# Side-chain changes in an antibody Fv modelled against an Hpt domain protein

The starting design is an antibody Fv, a paired heavy and light variable domain, which the model cannot place on its target with any confidence. That target is an Hpt domain-containing protein from Hyphomicrobiales. All structures and binding outcomes described here are computed, not measured.

Target sequence: MHNNHDDENQSAEEGRTGRRFVDAPPIDMAHLTRHTLGDEGIAHEVLSLFLLEVESARKLLPECNEKELLEIAHRIKGGARAVGAFVLADIAADIEDAPQDRSLVDEFLDMAEKVELYVDAISTDRRRATG

Starting design: VH: QVQLQQSGPELVRPGVSVKISCKGSGHLSRYSIIHWVRQSHVKSLEWIGVIFPLGGRTNYNQRFKGKATMTVDKSSSTAYLELARLTSEDSAIYYCSRYDILSGEPPDYWGQGTTLTVSS VL: DIMLTQSPLSLPVSLGDQASISCRSSQGLLESDGSNYLEWYLQKPGQSPKLLIYKASNRASGVPDRFSGSGSGTDFILKISRVEAEDLGVYYCFQSFQVPLTFGGGTKLEIK

The two are predicted to dock like this:
């Protein structure tokens, strides 16, 4: 069975900015730090608020009409770019360009889960570091 | 449409402090941040710093540490800039500006400016 | 600190002319999201600055399409395809890439 293993060169994916899935973390923490001006407490709070937006979108996306889908995708795209979740932002942009392709919603939901797990992991490490 | 209303002009003597206010007409979002900028004929536009209303956290331009203190009163949705030990070099128009971190697009909400004149 | 150098300092024009204003940054402004974090503002006499262009090339809401921004890295240009009277004032570039946030020195667009 051929599954294109030769096309999965991880080293070729390094250096790409704001692209689909790579080995890089789901959130560019250097970008987030820049936009929260070096305040880690604010960065954590902003990420928590962003996750509430993502959670709301996840509940609405399976049942929304095309107009609602475009509005949700536009909002999440902006928030994701602001916090440094660039792969999630790219998926949201693809939804805006092709709202009839419901497979993009599945892709969004998969990446959103990765973002949630990443934020949860760094929040746990922050509590341990301050203890 | 959000409008930012700043307190009126100030004419003060050197060595005193002044406190400038900036009040939003709309709802202050948890995601909002407020920048302070000053403008003089000598140095044009200079960024003073930013305050995050959610926790009151601040980030100051190093040049204004010790000179400027930014605060927010969340109950009145009002941001404040206090300027200490004023000299004639602090004479300028002081602006507040607001945007939402999560919008992805910077909002263009600026106060009308507060003219500060420090007499020599 | 990132230094922004604007040229020219003064740009006299006739109404209907094309105008170009340059902003050069002492450091690159390209972020990993593919965007250059450079803004353009117009300040008309007696008014606050008003956003024209964000992320180097995106027009802010309500800005006429005769305004365009371009450039990448360290070199950025604001173009006005047909100058109108309401376009007169001082243009500032601004970098939102790195603290401390900084402005260019300004370019005054004025009638010959």
């Amino acid at each position: 069975m051929h599954n294109n293993h030769d096309d999965e060169n991880q080293s070729a994916e390094e250096g790409r900015t704001g692209r689909r899935f790579v080995d890089a973390p789901p959130i560019d923490m250097a970008h987030l730090t820049r936009h929260t001006l070096g305040d880690e407490g604010i960065a954590h709070e902003v990420l928590s608020l962003f996750l509430l937006e993502v959670e709301s979108a996840r509940k609405l996306l399976p049942e929304c009409n095309e107009k609602e889908l475009l509005e949700i995708a536009h909002r999440i795209k902006g928030g994701a770019r602001a916090v440094g979740a660039f792969v999630l932002a790219d998926i949201a942009a693809d939804i805006e360009d092709a709202p009839q392709d419901r497979s993009l919603v599945d892709e969004f939901l998969d990446m959103a889960e990765k973002v949630e797990l990443y934020v949860d992991a760094i929040s746990t490490d922050r509590r341990r570091a301050t203890g | 449409q959000v409008q930012l209303q700043q307190s009126g002009p100030e004419l003060v003597r050197p060595g005193v402090s002044v406190k400038i206010s900036c009040k939003g007409s709309g709802h202050l979002s948890r995601y909002s941040i407020i920048h302070w900028v000053r403008q003089s004929h000598v140095k044009s536009l200079e960024w003073i710093g930013v305050i995050f209303p959610l926790g009151g956290r601040t980030n100051y331009n190093q040049r204004f540490k010790g000179k400027a203190t930014m605060t927010v009163d969340k109950s009145s949705s009002t941001a404040y800039l206090e300027l200490a030990r004023l000299t004639s070099e602090d004479s300028a128009i002081y602006y507040c500006s607001r945007y939402d971190i999560l919008s992805g697009e910077p909002p263009d909400y600026w106060g009308q400016g507060t003219t500060l004149t420090v007499s020599s | 600190d990132i230094m922004l150098t604007q040229s020219p300092l003064s740009l006299p024009v006739s109404l209907g002319d094309q105008a170009s204003i340059s902003c050069r940054s002492s450091q690159g402004l390209l972020e990993s999201d593919g965007s250059n974090y450079l803004e353009w503002y117009l300040q008309k006499p007696g008014q606050s600055p008003k956003l024209l262009i964000y992320k180097a090339s995106n027009r802010a809401s309500g800005v006429p399409d005769r305004f365009s921004g371009s450039g990448s890295g360290t070199d950025f240009i604001l173009k006005i395809s047909r100058v109108e009277a309401e376009d007169l004032g001082v243009y500032y570039c601004f970098q939102s890439f790195q603290v401390p946030l900084t402005f260019g020195g300004g370019t005054k667009l004025e009638i010959k």

Binder residues carry the prefix H: (heavy) or L: (light), and target residues have none. Numbering runs sequentially along each chain and follows no antibody scheme. Each trial is compared with the parent, the best design up to that point.

## Trial 1

H:L102→F, in CDR-H3, is predicted to be neutral. The Fv has no reliable placement with either leucine or the larger aromatic ring, so there are no contacts to compare. The parent keeps its leucine.

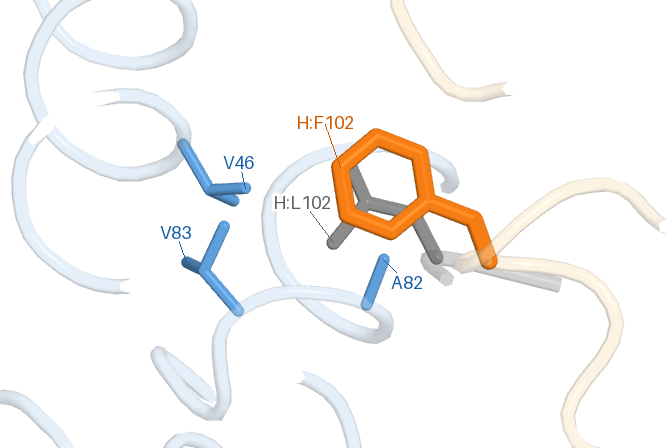
H:L102→F near V46, A82 and V83, with the parent laid onto the new pose, the old side chain in gray, the new in orange and target residues in blue. Dashes in these pictures mark polar contacts in a single prediction; the text goes by what most predictions agree on, which may be fewer bonds.

## Trial 2

With H:G55→S, in CDR-H2, predicted affinity rises. The Fv now settles into a defined pose, in which the serine hydrogen-bonds to E45 on a target helix. Glycine has no side chain to offer this carboxylate, so the new hydroxyl plausibly helps anchor the loop. The change is carried forward.

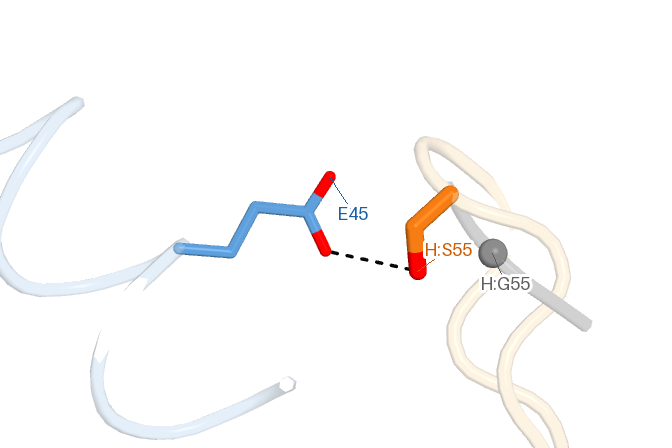
H:G55→S beside E45.

## Trial 3

The combination H:Y31→T/H:F52→I/L:S32→I/L:G34→N leaves predicted binding about the same. In CDR-H1, H:Y31 lies against V46 and hydrogen-bonds to E53, whereas threonine rests on L49 instead. In CDR-H2, isoleucine preserves the contact of H:F52 with I42.

In CDR-L1, position L:32 only grazes the target and L:34 makes no lasting contact, before or after. L:Y37 loses its contact with H35. Retained nonpolar packing may be why the set is tolerated, but none of it is adopted.

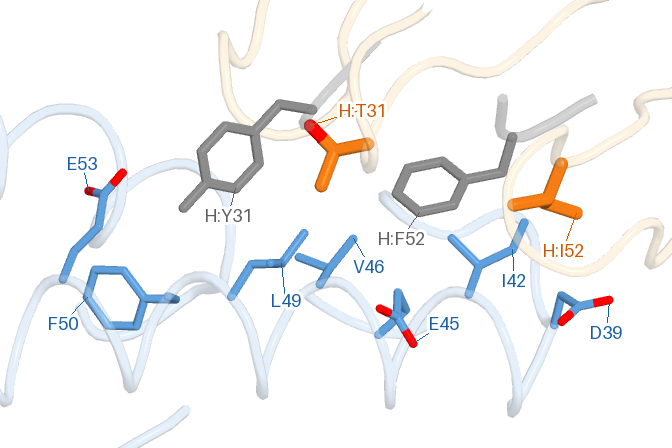
H:Y31→T and H:F52→I with D39, I42, E45, V46, L49, F50 and E53.

## Trial 4

H:F52→S/L:G34→D is predicted to be deleterious, and the pose becomes uncertain. Serine is small and polar, a poor substitute for the phenylalanine that covers I42. Since isoleucine was tolerated here, H:52 probably needs hydrophobic bulk more than a ring. The charge added at L:34, previously out of steady contact, could also contribute. The parent is unchanged.

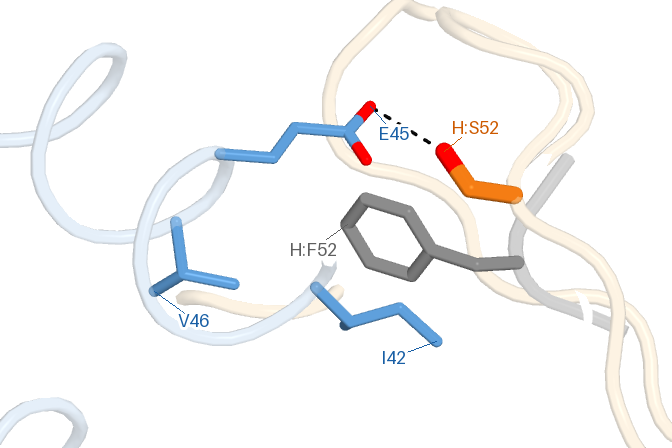
H:F52→S with I42, E45 and V46.

## Trial 5

L:E31→N, in CDR-L1, is predicted to be harmless. Glutamate hydrogen-bonds to target H31 and lies against both H31 and R34. Asparagine hydrogen-bonds to both but packs only against R34, and elsewhere H:L54 loses contact with L49. A neutral polar group seems to serve about as well as an acid in this pose. The parent retains glutamate.

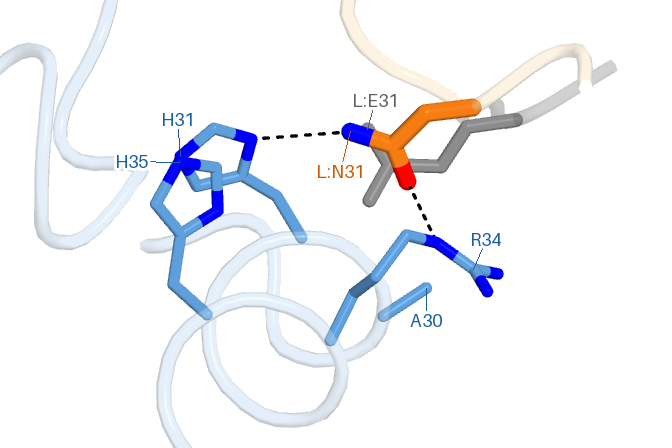
L:E31→N with target A30, H31, R34 and H35.

## Trial 6

H:L54→H/H:G104→Q is expected to give a much stronger binder. In CDR-H2, histidine takes over the leucine's contact with L49. In CDR-H3, glutamine reaches R81, where glycine had no lasting contact.

Nearby, H:F52 gains L49, and H:R57 moves its salt bridge from D39 to E45, which it also packs against. L:Y37 loses H35, and L:F97 loses a backbone hydrogen bond to R34. A closer fit of CDR-H2 along the helix bearing E45 and L49 may underlie the gain, though neither change can be credited alone. Both enter the parent.

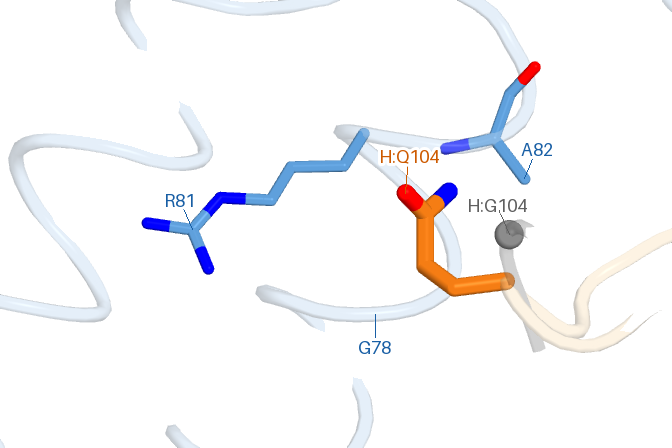
H:G104→Q with G78, R81 and A82.

## Trial 7

The H:G56→D/H:S103→W variant is less likely to bind, by the model. Position H:56, in CDR-H2, has no persistent contact as either residue. In CDR-H3, serine brushes H35 and A82, and the much larger tryptophan only brushes H35.

H:F52 loses L49, and H:N59 trades its hydrogen bond to the L37 backbone for one to D39. There are gains too: L:E31 meets A30, L:F97 regains its bond to R34, and H:R57 is no longer near the like-charged R126. Aspartate may disturb a loop shape that glycine permits, but the pair does not isolate this. Both changes are dropped.

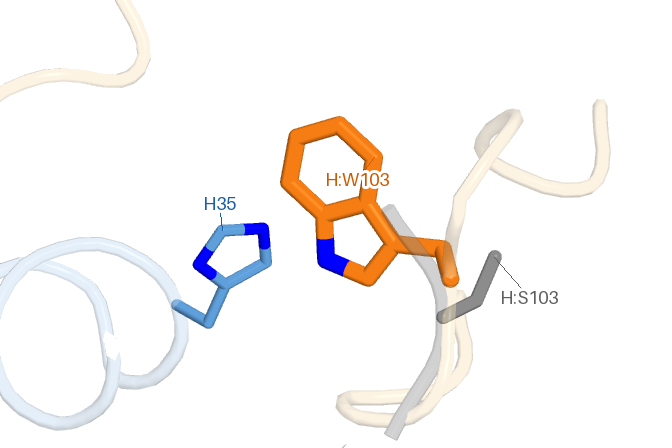
H:S103→W near target H35, with the parent laid onto the new pose.

## Trial 8

Predicted affinity falls sharply with H:S55→W/H:T58→Y/L:S32→K/L:Y37→W, and no dependable pose remains. In the parent, H:S55 hydrogen-bonds to E45, L:S32 to D28 and L:Y37 to R34, against which it also rests. H:T58 only skims D39.

Every replacement is larger, and the hydroxyls making those bonds are removed. Crowding and lost polar pairing are both plausible causes, and no single change can be blamed. The parent stands.

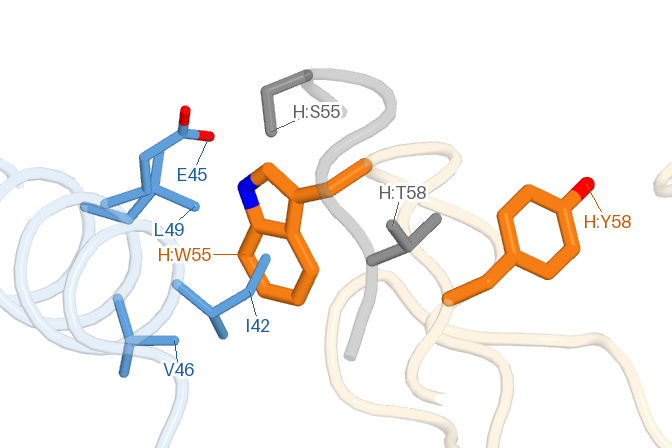
H:S55→W and H:T58→Y with I42, E45, V46 and L49.

## Trial 9

H:R30→S/H:H35→F/H:H54→M/L:S96→L is predicted to be strongly harmful. Shortening H:R30, in CDR-H1, leaves only a glancing contact with L49, although methionine at H:54 still lies against that leucine. H:35 remains marginal to L37. In CDR-L3, L:96 loses its backbone hydrogen bond to R34 and merely brushes R34, L37 and G38.

The pose shifts, breaking the H:R57 salt bridge with E45, the H:N59 bond to the L37 backbone and the H:Y31 contact with E53. New contacts of H:Y31 with V46, H:N59 with D39 and H:Y99 with L37 apparently fail to compensate. The set is discarded.

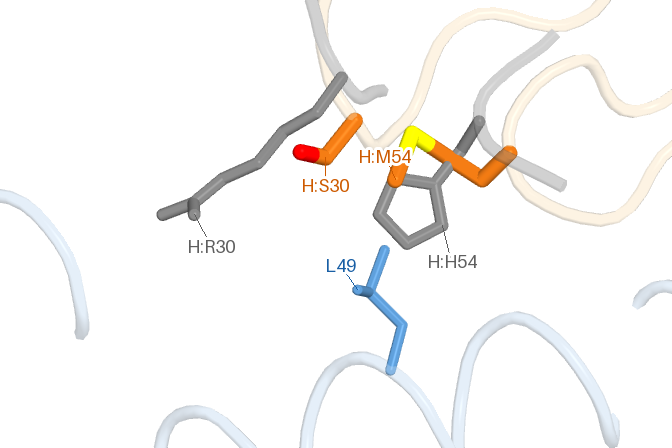
H:R30→S and H:H54→M around L49, with the parent laid onto the new pose.

## Trial 10

On its own, H:S103→W is predicted to be neutral. Tryptophan lies against R75, where serine only grazed H35 and A82, but neighboring H:Q104 loses R81. One contact seems to be traded for another, and the parent stays. The result suggests that the decline in trial 7 came from H:G56→D, alone or in combination with the tryptophan.

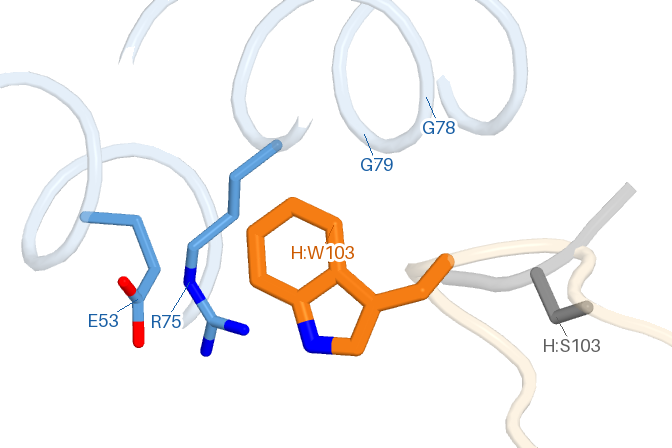
H:S103→W with E53, R75, G78 and G79.

## Trial 11

H:P53→V/H:Y99→D/H:S103→W/L:S96→E is predicted to be beneficial. The pose shifts, and tryptophan now spans E53, R75 and G79, where the absence of a glycine side chain may leave room for its flat ring. In CDR-H3, H:Y99 only skimmed H35, whereas aspartate meets H2 and N3 at the target's N-terminus and hydrogen-bonds to the N3 backbone.

H:53 has no lasting contact as proline or valine, and L:96 keeps its backbone bond to R34. H:I101 moves its packing from H35 to T36, H:Y31 loses E53, and H:R57 is no longer close to R126. Tryptophan alone was neutral, so the gain appears to need at least one of the other changes. All four are carried forward.

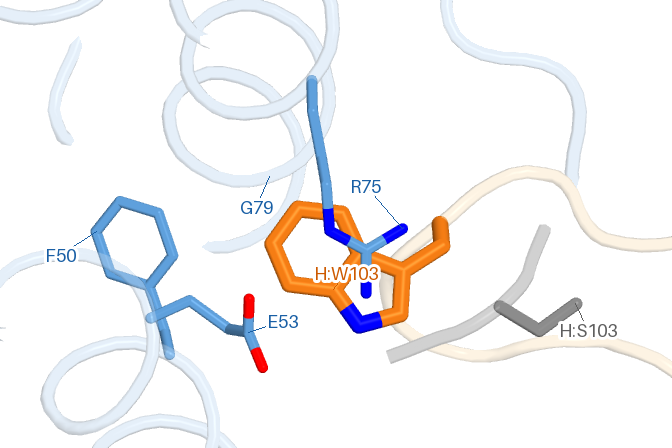
H:S103→W with F50, E53, R75 and G79.

## Trial 12

H:R57→E/H:I101→H/L:S35→N/L:E39→I is expected to make a far weaker binder, and the model no longer finds a consistent placement. H:R57 lies across G41 and I42 and forms a salt bridge with E45, which glutamate would probably repel. H:I101 fits against T36 and V46 and makes a backbone hydrogen bond to H35, and the more polar histidine may suit that spot poorly.

L:S35 has no steady contact, and L:E39 only brushes M1 and H2. The heavy-chain changes are thus the likelier causes, although neither is isolated. None is kept.

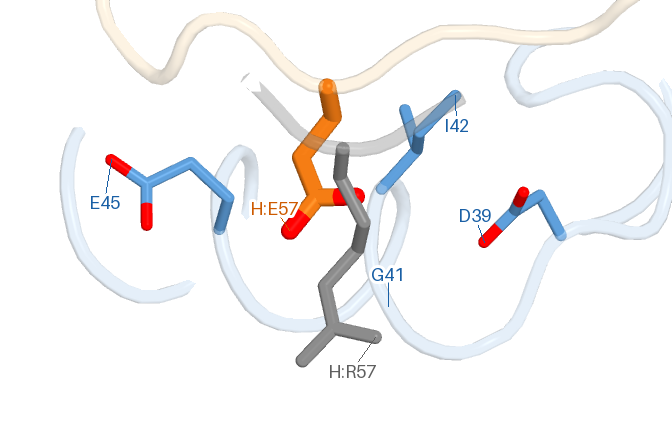
H:R57→E with D39, G41, I42 and E45.

## Trial 13

With H:D100→V/H:W103→Q, both in CDR-H3, the design is much less likely to bind, by the model. Valine loses the aspartate's slight contact with N3. Glutamine gives up the tryptophan's contacts with E53, R75 and G79 and only grazes target H31.

In the shifted pose, H:I101 loses H35 and T36, and H:N59 loses its bond to L37. H:R30 gains a salt bridge with E53 and H:Y31 meets V46 and F50, seemingly too little to compensate. This parent may rely on the broad indole ring, though H:D100 could also matter for loop shape. Both changes are set aside.

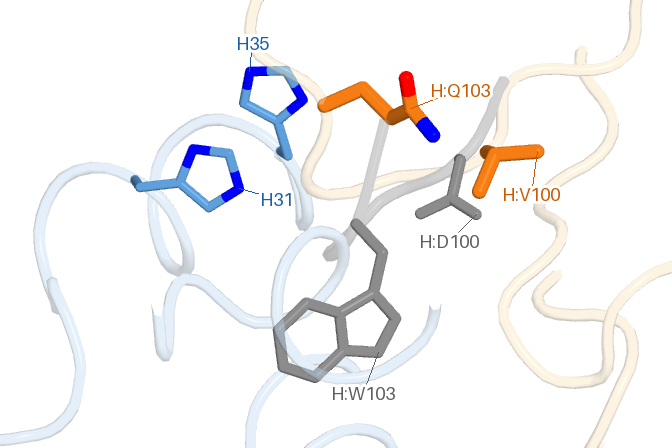
H:W103→Q and H:D100→V near target H31 and H35, with the parent laid onto the new pose.

## Trial 14

L:S32→T leaves predicted affinity essentially level. Both side chains hydrogen-bond to D28, so the hydroxyl is preserved and the extra methyl appears to add little. Serine remains in the parent.

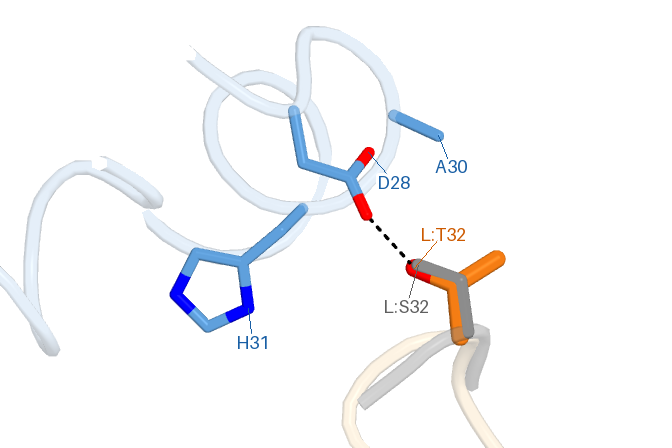
L:S32→T with target D28, A30 and H31.

## Trial 15

H:R57→K is predicted to be deleterious. Lysine still lies along G41 and I42, but the salt bridge with E45 disappears and the pose shifts. Positive charge alone therefore seems insufficient, and the longer reach and forked guanidinium group of arginine probably suit this carboxylate better. Arginine is retained.

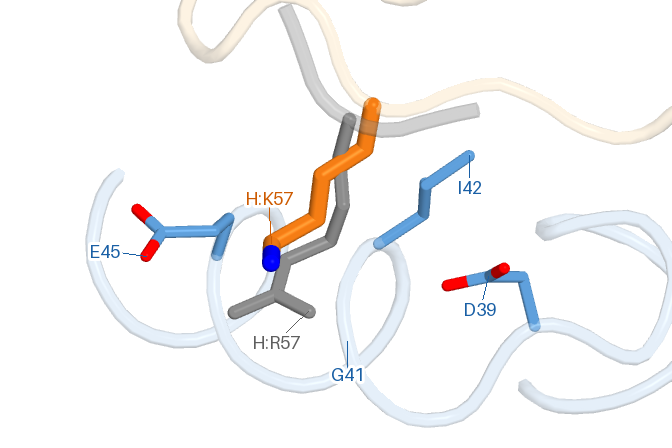
H:R57→K with D39, G41, I42 and E45.

## The final design

The best design overall comes from trial 11 and carries H:P53→V/H:L54→H/H:G55→S/H:Y99→D/H:S103→W/H:G104→Q/L:S96→E. It is expected to be a far stronger binder than the starting Fv, and its interface is modelled with confidence.

Final design: VH: QVQLQQSGPELVRPGVSVKISCKGSGHLSRYSIIHWVRQSHVKSLEWIGVIFVHSGRTNYNQRFKGKATMTVDKSSSTAYLELARLTSEDSAIYYCSRDDILWQEPPDYWGQGTTLTVSS VL: DIMLTQSPLSLPVSLGDQASISCRSSQGLLESDGSNYLEWYLQKPGQSPKLLIYKASNRASGVPDRFSGSGSGTDFILKISRVEAEDLGVYYCFQEFQVPLTFGGGTKLEIK

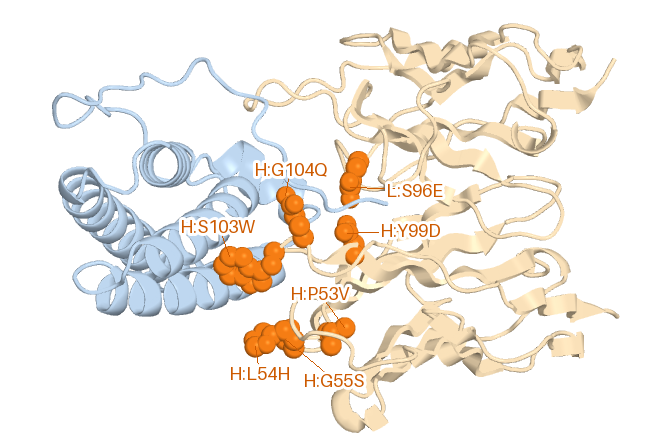
The final complex, with the target in pale blue, the binder in pale orange and side chains that differ from the start as orange spheres.

## What the predictions favor against this target

The predictions favor a binder that covers the nonpolar helical surface of I42, V46, L49 and F50 while pairing with the adjacent E45. For E45, they prefer a small hydroxyl at H:55, the one change predicted to help in isolation, and arginine at H:57. Hydrophobic side chains at H:52, H:101 and H:102 cover the nonpolar surface, with H:R30, H:Y31 and H:H54 gathered around L49. Tryptophan at H:103 extends the interface to E53, R75 and G79, but appears useful only with supporting changes.

The light chain supplies polar partners: a hydroxyl at L:32 for D28, an acid or amide at L:31 for H31 and R34, and a backbone bond from L:96 to R34. L:Y37 rests against R34, while H:V50, L:V99 and L:L101 surround target L37, whose backbone bonds to H:N59. H:D99, H:Q104 and several other residues engage M1 through H5, contacts that deserve caution because chain ends are often flexible.

The clearest change to avoid is replacing H:R57, even with lysine. Evidence from combined changes also argues against a small polar residue at H:52, aspartate at H:56, bulky replacements for the hydrogen-bonding hydroxyls, and removing H:W103 once the pose has formed around it.